The target was a putative addiction module antidote protein from Alphaproteobacteria.

Target sequence, possibly a single domain: MPIKTTKWNLEEHFTTPESQRALLDDALETGDAGHIANAIGIIARARGITEVAEQAGVTRMALYKGLTKDGDPKLSTVLGVLEALGYKLTAKAA

Starting nanobody, numbered sequentially along the chain: QVQLVETGGGLVQPGGSLRLSCTASGFTKNAYMSTWYRQAPGKQRELVAVILIRSGYTNYTDSVRGRFTISRDNTKNMVYLQMNSLKPEDTAVYYCNVFLNDSWGQGTQVTVSS

The two are predicted to dock like this:
């Protein structure tokens, strides 16, 4: 079944690096994979999905399908996209 | 089960103000973003405002910037939309969304007319 969600157009509201970082940080704090994937997807669309896909070494379709609240992207895809967006994952002690 | 209740709509004259409220009851897991949407008759539903819960970042669609303010009261688990300087083109049913998924309320009608 295709994605049933209403079009969000949220990328139009997260266009600055500061807003994109706030979005990512807030999503990461939830610990929810769907929220995190969705946030990364919003940022990727805001910056240009074609360029992000090329830099991450994946297809545009992989990003459109994987970086949604219902997606299940490979960790390598997530890391490649984050690197393309200028981010690195680190861990903090709980 | 999550229930979303929008209130505060009504009939106002141009230039008037309304304050919409959104209450989520039942499951209130870590929503990180709250939004308001609106849908006018014969038009597509459009995003009006967004707020990030932890950071407090807000943004608005251009047609309401400077007139509407989204806010959240974390102690009451409520989201608000303060609407000032209302115009006939703001006439619509307004919906909140507190989980960025399929959780929708019934909406509240706002009518701006002389």

Every structure and every effect on binding described here was predicted by computation rather than measured.

The first round tested Y57F in the binder's CDR2, where Tyr57 lay against the target's Phe14 and Ser19 and hydrogen-bonded to the backbone of His13. In this variant, the predicted interaction with the target was preserved, and the starting design remained the template. Phe57 kept the ring contacts but, lacking a hydroxyl, lost the hydrogen bond, while the binder's Met33 lost touch with Phe14. The ring apparently mattered more than its hydroxyl.

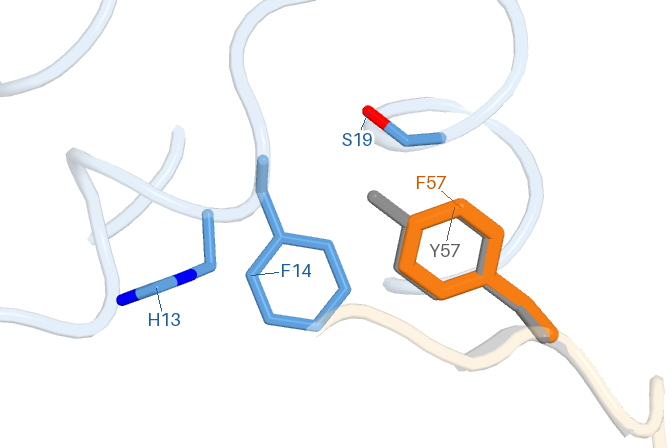
Y57F beside the target's His13, Phe14 and Ser19, with the old side chain gray, the new one orange and target residues blue. In every panel, a dashed line is a polar contact in that particular model; the text goes by what most predictions agree on, which may be fewer bonds.

Round two made M33F in CDR1, replacing a methionine that touched the target's Leu10 and Phe14. The variant was predicted to be an equally effective binder and was not adopted. Phe33 reached only Leu10, and the binder's Tyr57 lost its hydrogen bond. This greasy patch seemed to accept a rigid ring without rewarding it.

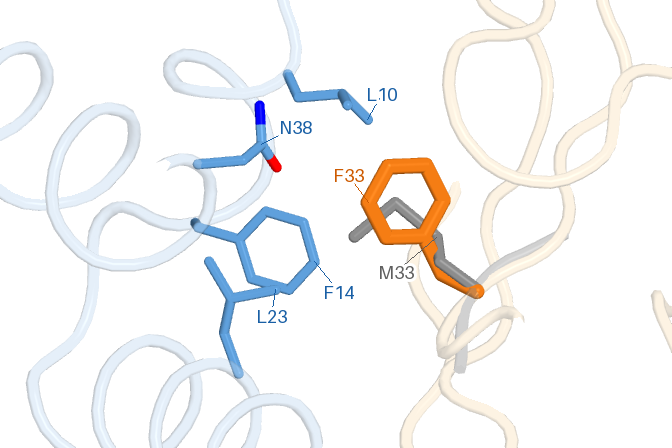
M33F with the target's Leu10, Phe14, Leu23 and Asn38.

Round three combined L52T in CDR2 with L100D in CDR3. Leu52 rested on the target's Phe14, Ala22, Leu23 and Asp26, and Leu100 on its Trp8. Predicted binding strength persisted, and the template stayed. The shorter Thr52 retained Phe14 and Leu23, and neighboring Ile53 gained a backbone hydrogen bond to Asp26. Asp100 lay by the target's Lys69 and formed a salt bridge with Lys7. New polar interactions may have offset the lost nonpolar contact.

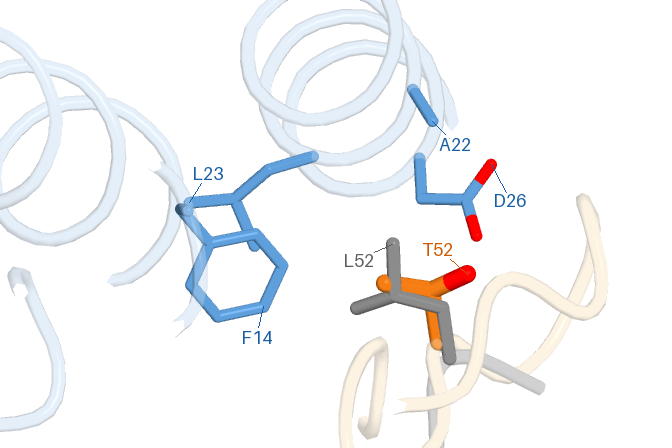
L52T with the target's Phe14, Ala22, Leu23 and Asp26.

Round four paired L52R with N59V, both in CDR2. Leu52 occupied the site just described, while Asn59 touched the target's His13 and hydrogen-bonded to its backbone. The predicted interaction was greatly weakened, and the pair was discarded. The complex could not be modelled reliably, so no new contacts could be read. A long, charged arginine may have suited the largely nonpolar site poorly, and valine has no side-chain group for hydrogen bonding, but the effects could not be separated.

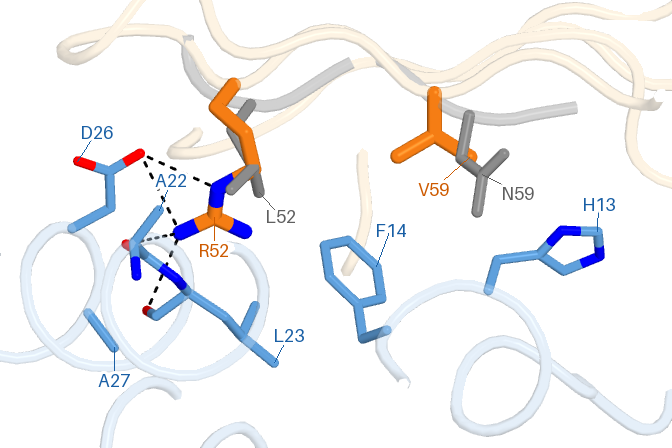
L52R and N59V with the target's His13, Phe14, Ala22, Leu23, Asp26 and Ala27.

In round five, L52T again replaced the leucine beside the target's Phe14 and Leu23, this time with F99G in CDR3, where Phe99 only grazed the target's His35. The variant was expected to bind about as well as the template, which was retained. Thr52 and the Ile53 backbone both hydrogen-bonded to the target's Asp26, but the binder's Tyr32 lost contact with Thr30, and Met33 with Phe14. Gly99 remained marginal, suggesting that the ring had contributed little.

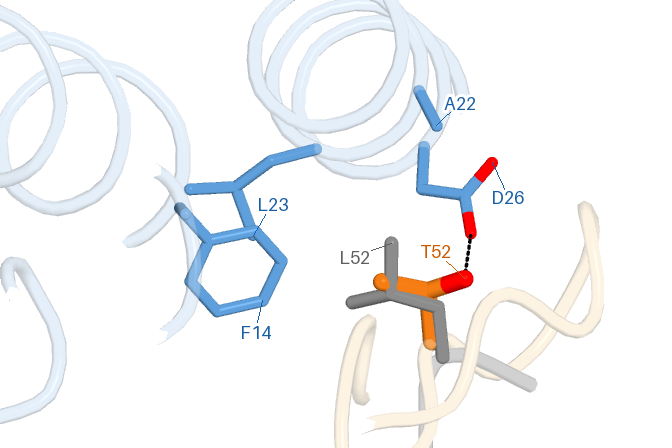
L52T with the target's Phe14, Ala22, Leu23 and Asp26.

Round six changed the same lightly engaged phenylalanine beside the target's His35, using F99N alone. Predicted binding strength grew, and this variant became the template. Asn99 settled against His35 and hydrogen-bonded to it. An amide can donate or accept a hydrogen bond with histidine, which probably explained why it helped where phenylalanine and glycine offered little. The gain came even though the binder's Tyr32 lost the target's Leu23, and its Asp102 approached the like-charged Asp70.

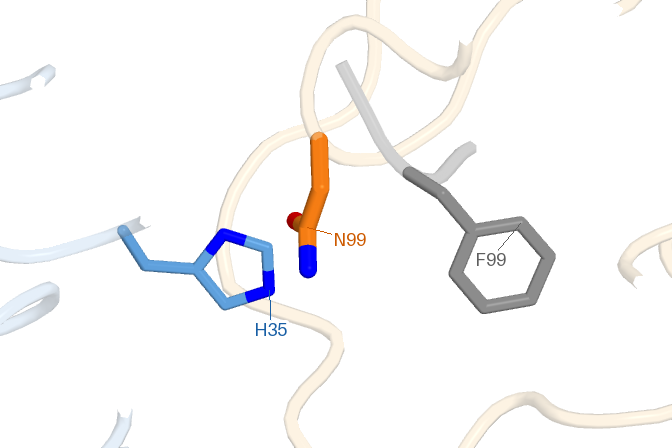
F99N with the target's His35.

Round seven tried K29S in CDR1, where Lys29 had no consistent contact with the target. The modelled interaction was preserved, and the template was unchanged. Ser29 brushed the target's Asp32 and His35, presumably too loosely to matter.

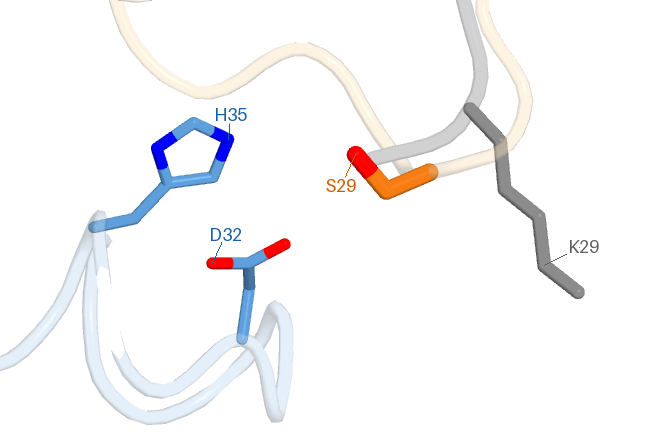
K29S with the target's Asp32 and His35.

Round eight introduced Y32M in CDR1. Tyr32 spread across the target's Asp26, Ala27, Thr30 and His35. The variant was a weaker predicted binder and was set aside. Met32 kept most of those partners but lost Asp26, and the binder's Val50 lost contact with the target's Leu10. A flexible chain probably covered this helical surface less well than a broad, rigid ring.

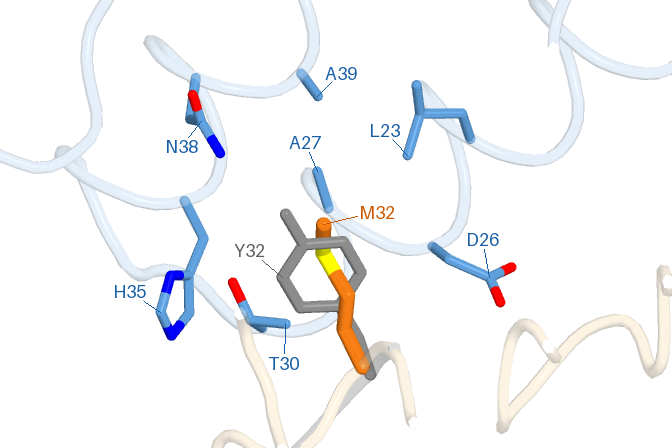
Y32M with the target's Leu23, Asp26, Ala27, Thr30, His35, Asn38 and Ala39.

Round nine joined L52W and I53T in CDR2. Leu52 now touched the target's Phe14, Ala22 and Leu23, while Ile53 only skimmed Asp26. Predicted binding strength shrank sharply, so the template stood. No dependable arrangement of the complex emerged. Tryptophan, like arginine earlier, may have been too large for position 52, although each had been tested only alongside another substitution.

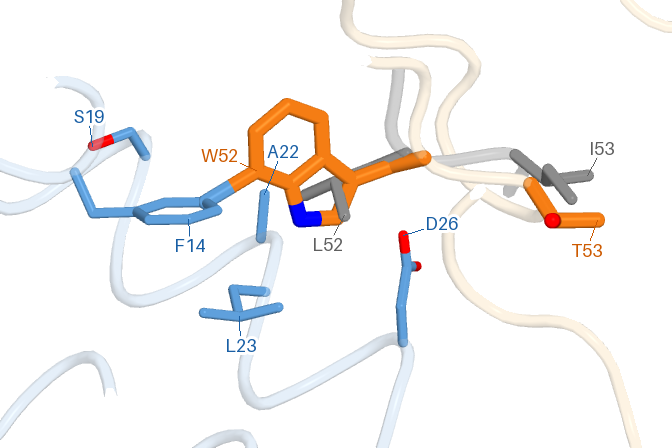
L52W and I53T with the target's Phe14, Ser19, Ala22, Leu23 and Asp26.

Round ten brought Y57F and L100D together. Tyr57 still touched the target's Phe14 and Ser19 and bonded to the His13 backbone, while Leu100 now lay against Leu10. The predicted interaction was strengthened, and both substitutions entered the template. Phe57 again kept its ring contacts without the hydrogen bond, and the binder's Val50 lost Leu10. Asp100 kept Leu10 and added a hydrogen bond to the target's Asn38. That bond was a plausible source of the gain, but neither substitution was tested alone on this template, and both had appeared in neutral variants before Asn99 was present.

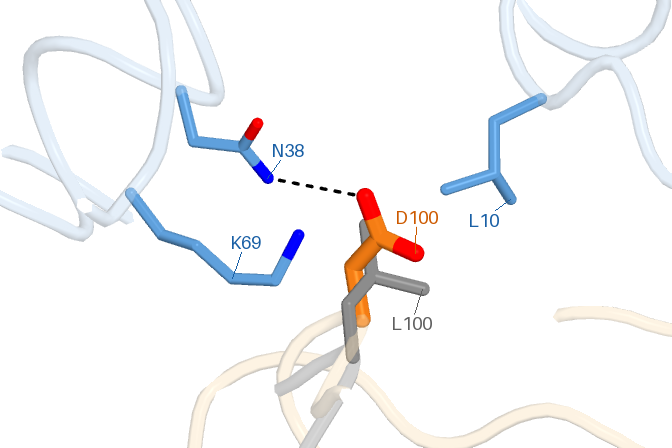
L100D with the target's Leu10, Asn38 and Lys69.

Round eleven combined Y32K with R54F in CDR2. Tyr32 covered the target's Asp26, Ala27, Thr30 and His35. Arg54 touched the target's Asp26 and Glu29, bonded to Asp26 through its backbone, and sat near the like-charged Lys92. The variant was predicted to be a far weaker binder and was rejected. Lys32 touched only Thr30. Phe54 kept the arginine's contacts and backbone bond, and the binder's Leu52 and Ile53 gained interactions with Asp26. Losing the tyrosine's coverage probably hurt, though removing a positive charge beside acidic residues may also have contributed.

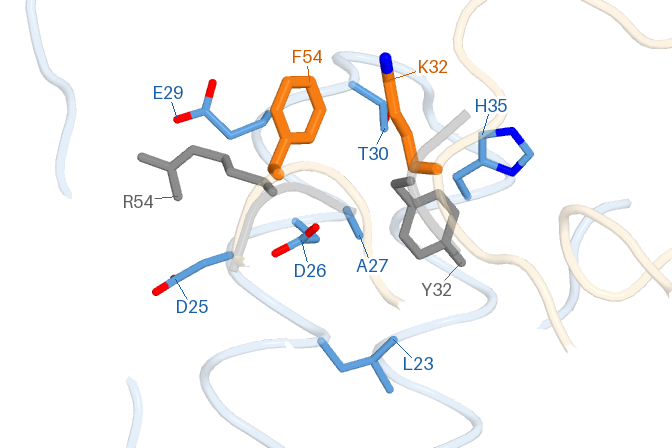
Y32K and R54F with the target's Leu23, Asp25, Asp26, Ala27, Glu29, Thr30 and His35.

Round twelve paired K29S with L52T. Lys29 still lacked a steady partner, and Leu52 touched the target's Phe14, Ala22 and Leu23. Computed binding strength grew, and the pair was carried forward. Ser29 now hydrogen-bonded to the target's Asp32 and rested against His35. Thr52 kept Phe14 and Leu23, the binder's Tyr32 regained Leu23, and the Ile53 backbone bonded to Asp26, as in the earlier threonine variants. The smaller side chains may have let both loops seat more closely. Neither had brought a gain on earlier templates, so the benefit seemed to depend on context.

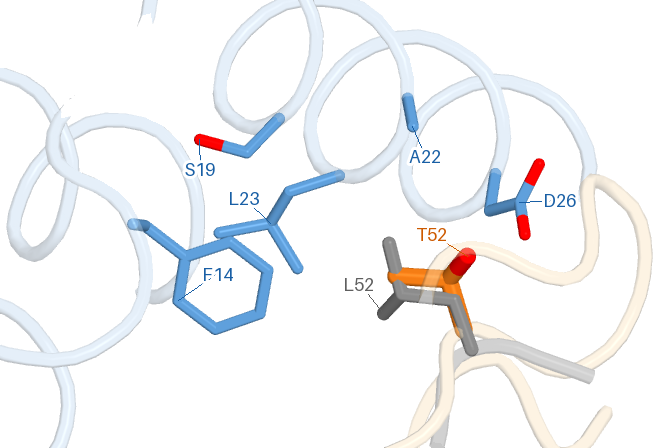
L52T with the target's Phe14, Ser19, Ala22, Leu23 and Asp26.

Round thirteen made Y32A, trimming the ring that now spanned the target's Leu23, Asp26, Ala27, Thr30 and His35. The predicted interaction was weakened, and the tyrosine stayed. Ala32 reached only Asp26. The binder's Ser29 also lost Asp32 and His35, and Thr52 lost Leu23, suggesting that the ring both covered the target and helped position its neighbors.

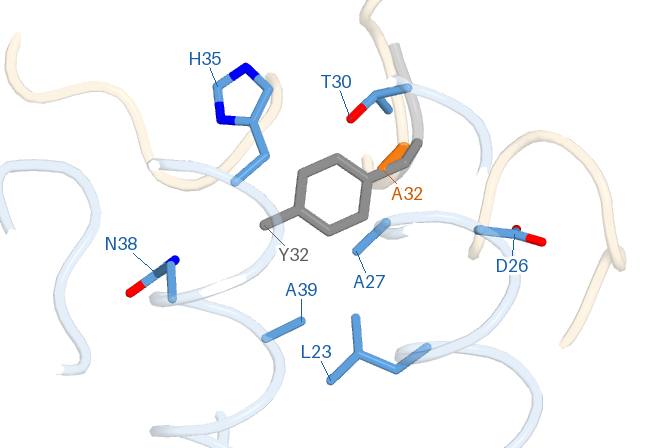
Y32A with the target's Leu23, Asp26, Ala27, Thr30, His35, Asn38 and Ala39.

Round fourteen tested N30G in CDR1, where Asn30 made only glancing contact with the target's Thr30 and His35. The variant was modelled as an equally effective binder and was not kept. Gly30 was similarly peripheral, and although the binder's Ser29 lost touch with His35, the asparagine side chain appeared dispensable.

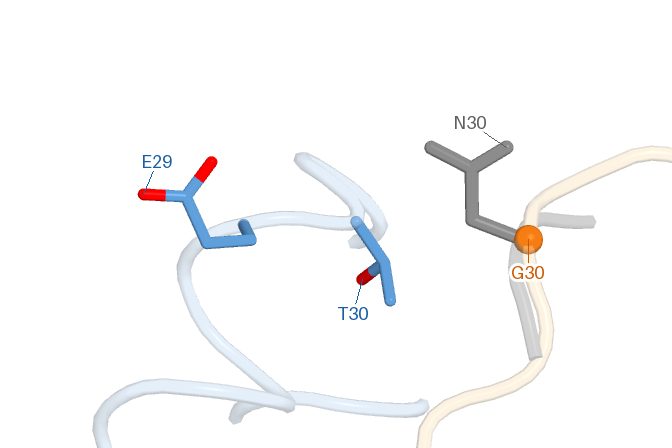
N30G with the target's Glu29 and Thr30.

Round fifteen applied N59L to the asparagine that touched the target's His13 and bonded to its backbone. Predicted binding strength shrank, and the template was retained. Leu59 touched His13, Phe14 and Ser19 but could not make the hydrogen bond. The binder's Thr52 traded Phe14 for Ala22 and a bond to Asp26, Phe57 reached Glu18, and Ser29 lost Asp32 and His35. Extra contact apparently could not replace a polar anchor that kept the binder aligned, a reading also consistent with the earlier N59V pair.

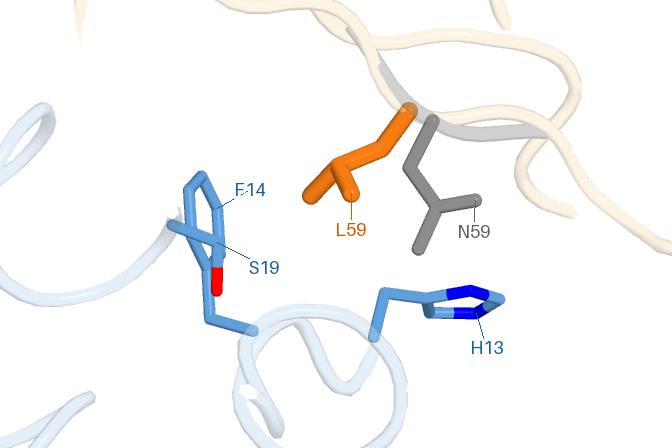
N59L with the target's His13, Phe14 and Ser19.

Round sixteen combined V50I with the reversion T52L, both in CDR2. Val50 touched the target's His13 and Phe14, and Thr52 its Phe14 and Leu23. The predicted interaction was weakened, and neither substitution was adopted. Ile50 added Leu10 and Leu52 regained Ala22, but the binder's Met33 lost Leu10, and Ser29 lost Asp32 and His35. The added bulk may have displaced CDR1, though neither change could be blamed individually.

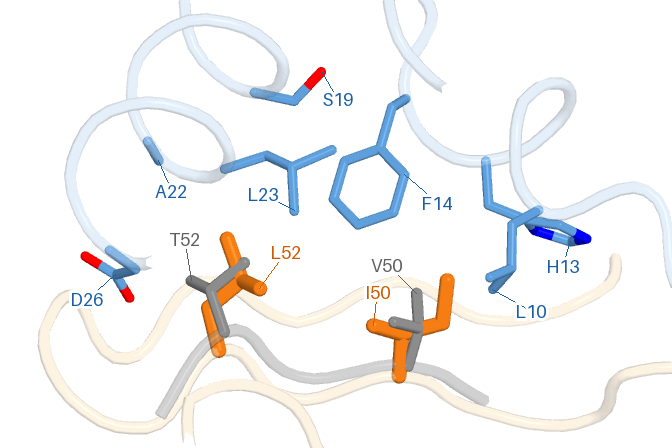
T52L and V50I with the target's Leu10, His13, Phe14, Ser19, Ala22, Leu23 and Asp26.

The best design was the template from round twelve, carrying K29S, L52T, Y57F, F99N and L100D. It was predicted to bind far better than the starting nanobody, with a confidently modelled interface.

Its sequence was: QVQLVETGGGLVQPGGSLRLSCTASGFTSNAYMSTWYRQAPGKQRELVAVITIRSGFTNYTDSVRGRFTISRDNTKNMVYLQMNSLKPEDTAVYYCNVNDNDSWGQGTQVTVSS

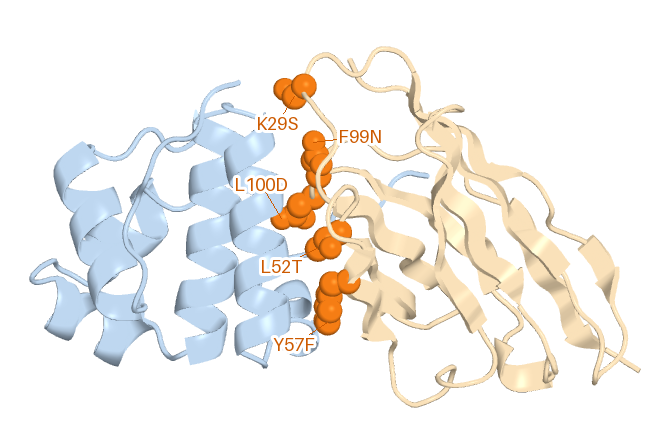
The final complex, with the target pale blue, the binder pale orange and the side chains that differ from the start as orange spheres.

Overall, the predictions favored a snug nonpolar center ringed by polar anchors. The binder's Tyr32 provided a broad ring over the target surface from Leu23 to His35, and every replacement tried belonged to a variant with weaker predicted binding. Met33, Leu47, Val50, Thr52 and Phe57 covered the patch formed by the target's Leu10, His13, Phe14 and Leu23. Position 52 seemed best served by a compact side chain, while position 57 accepted either tyrosine or phenylalanine.

Around that center, the models favored short polar side chains on the binder: Asn59 for the target's His13 backbone, Asn99 for His35, Ser29 for Asp32, and Asp100 for Asn38 and Lys69. In the final model, Asp100 and Asp102 formed salt bridges with the target's Lys69, although Asp102 remained near Asp70. The backbone of binder residues 53 to 55 held the target's Asp26, and Arg54 paired with Glu29. The predictions argued against removing the ring at position 32 or making position 59 hydrophobic and, less certainly because the changes came in pairs, against adding bulk at positions 50 and 52.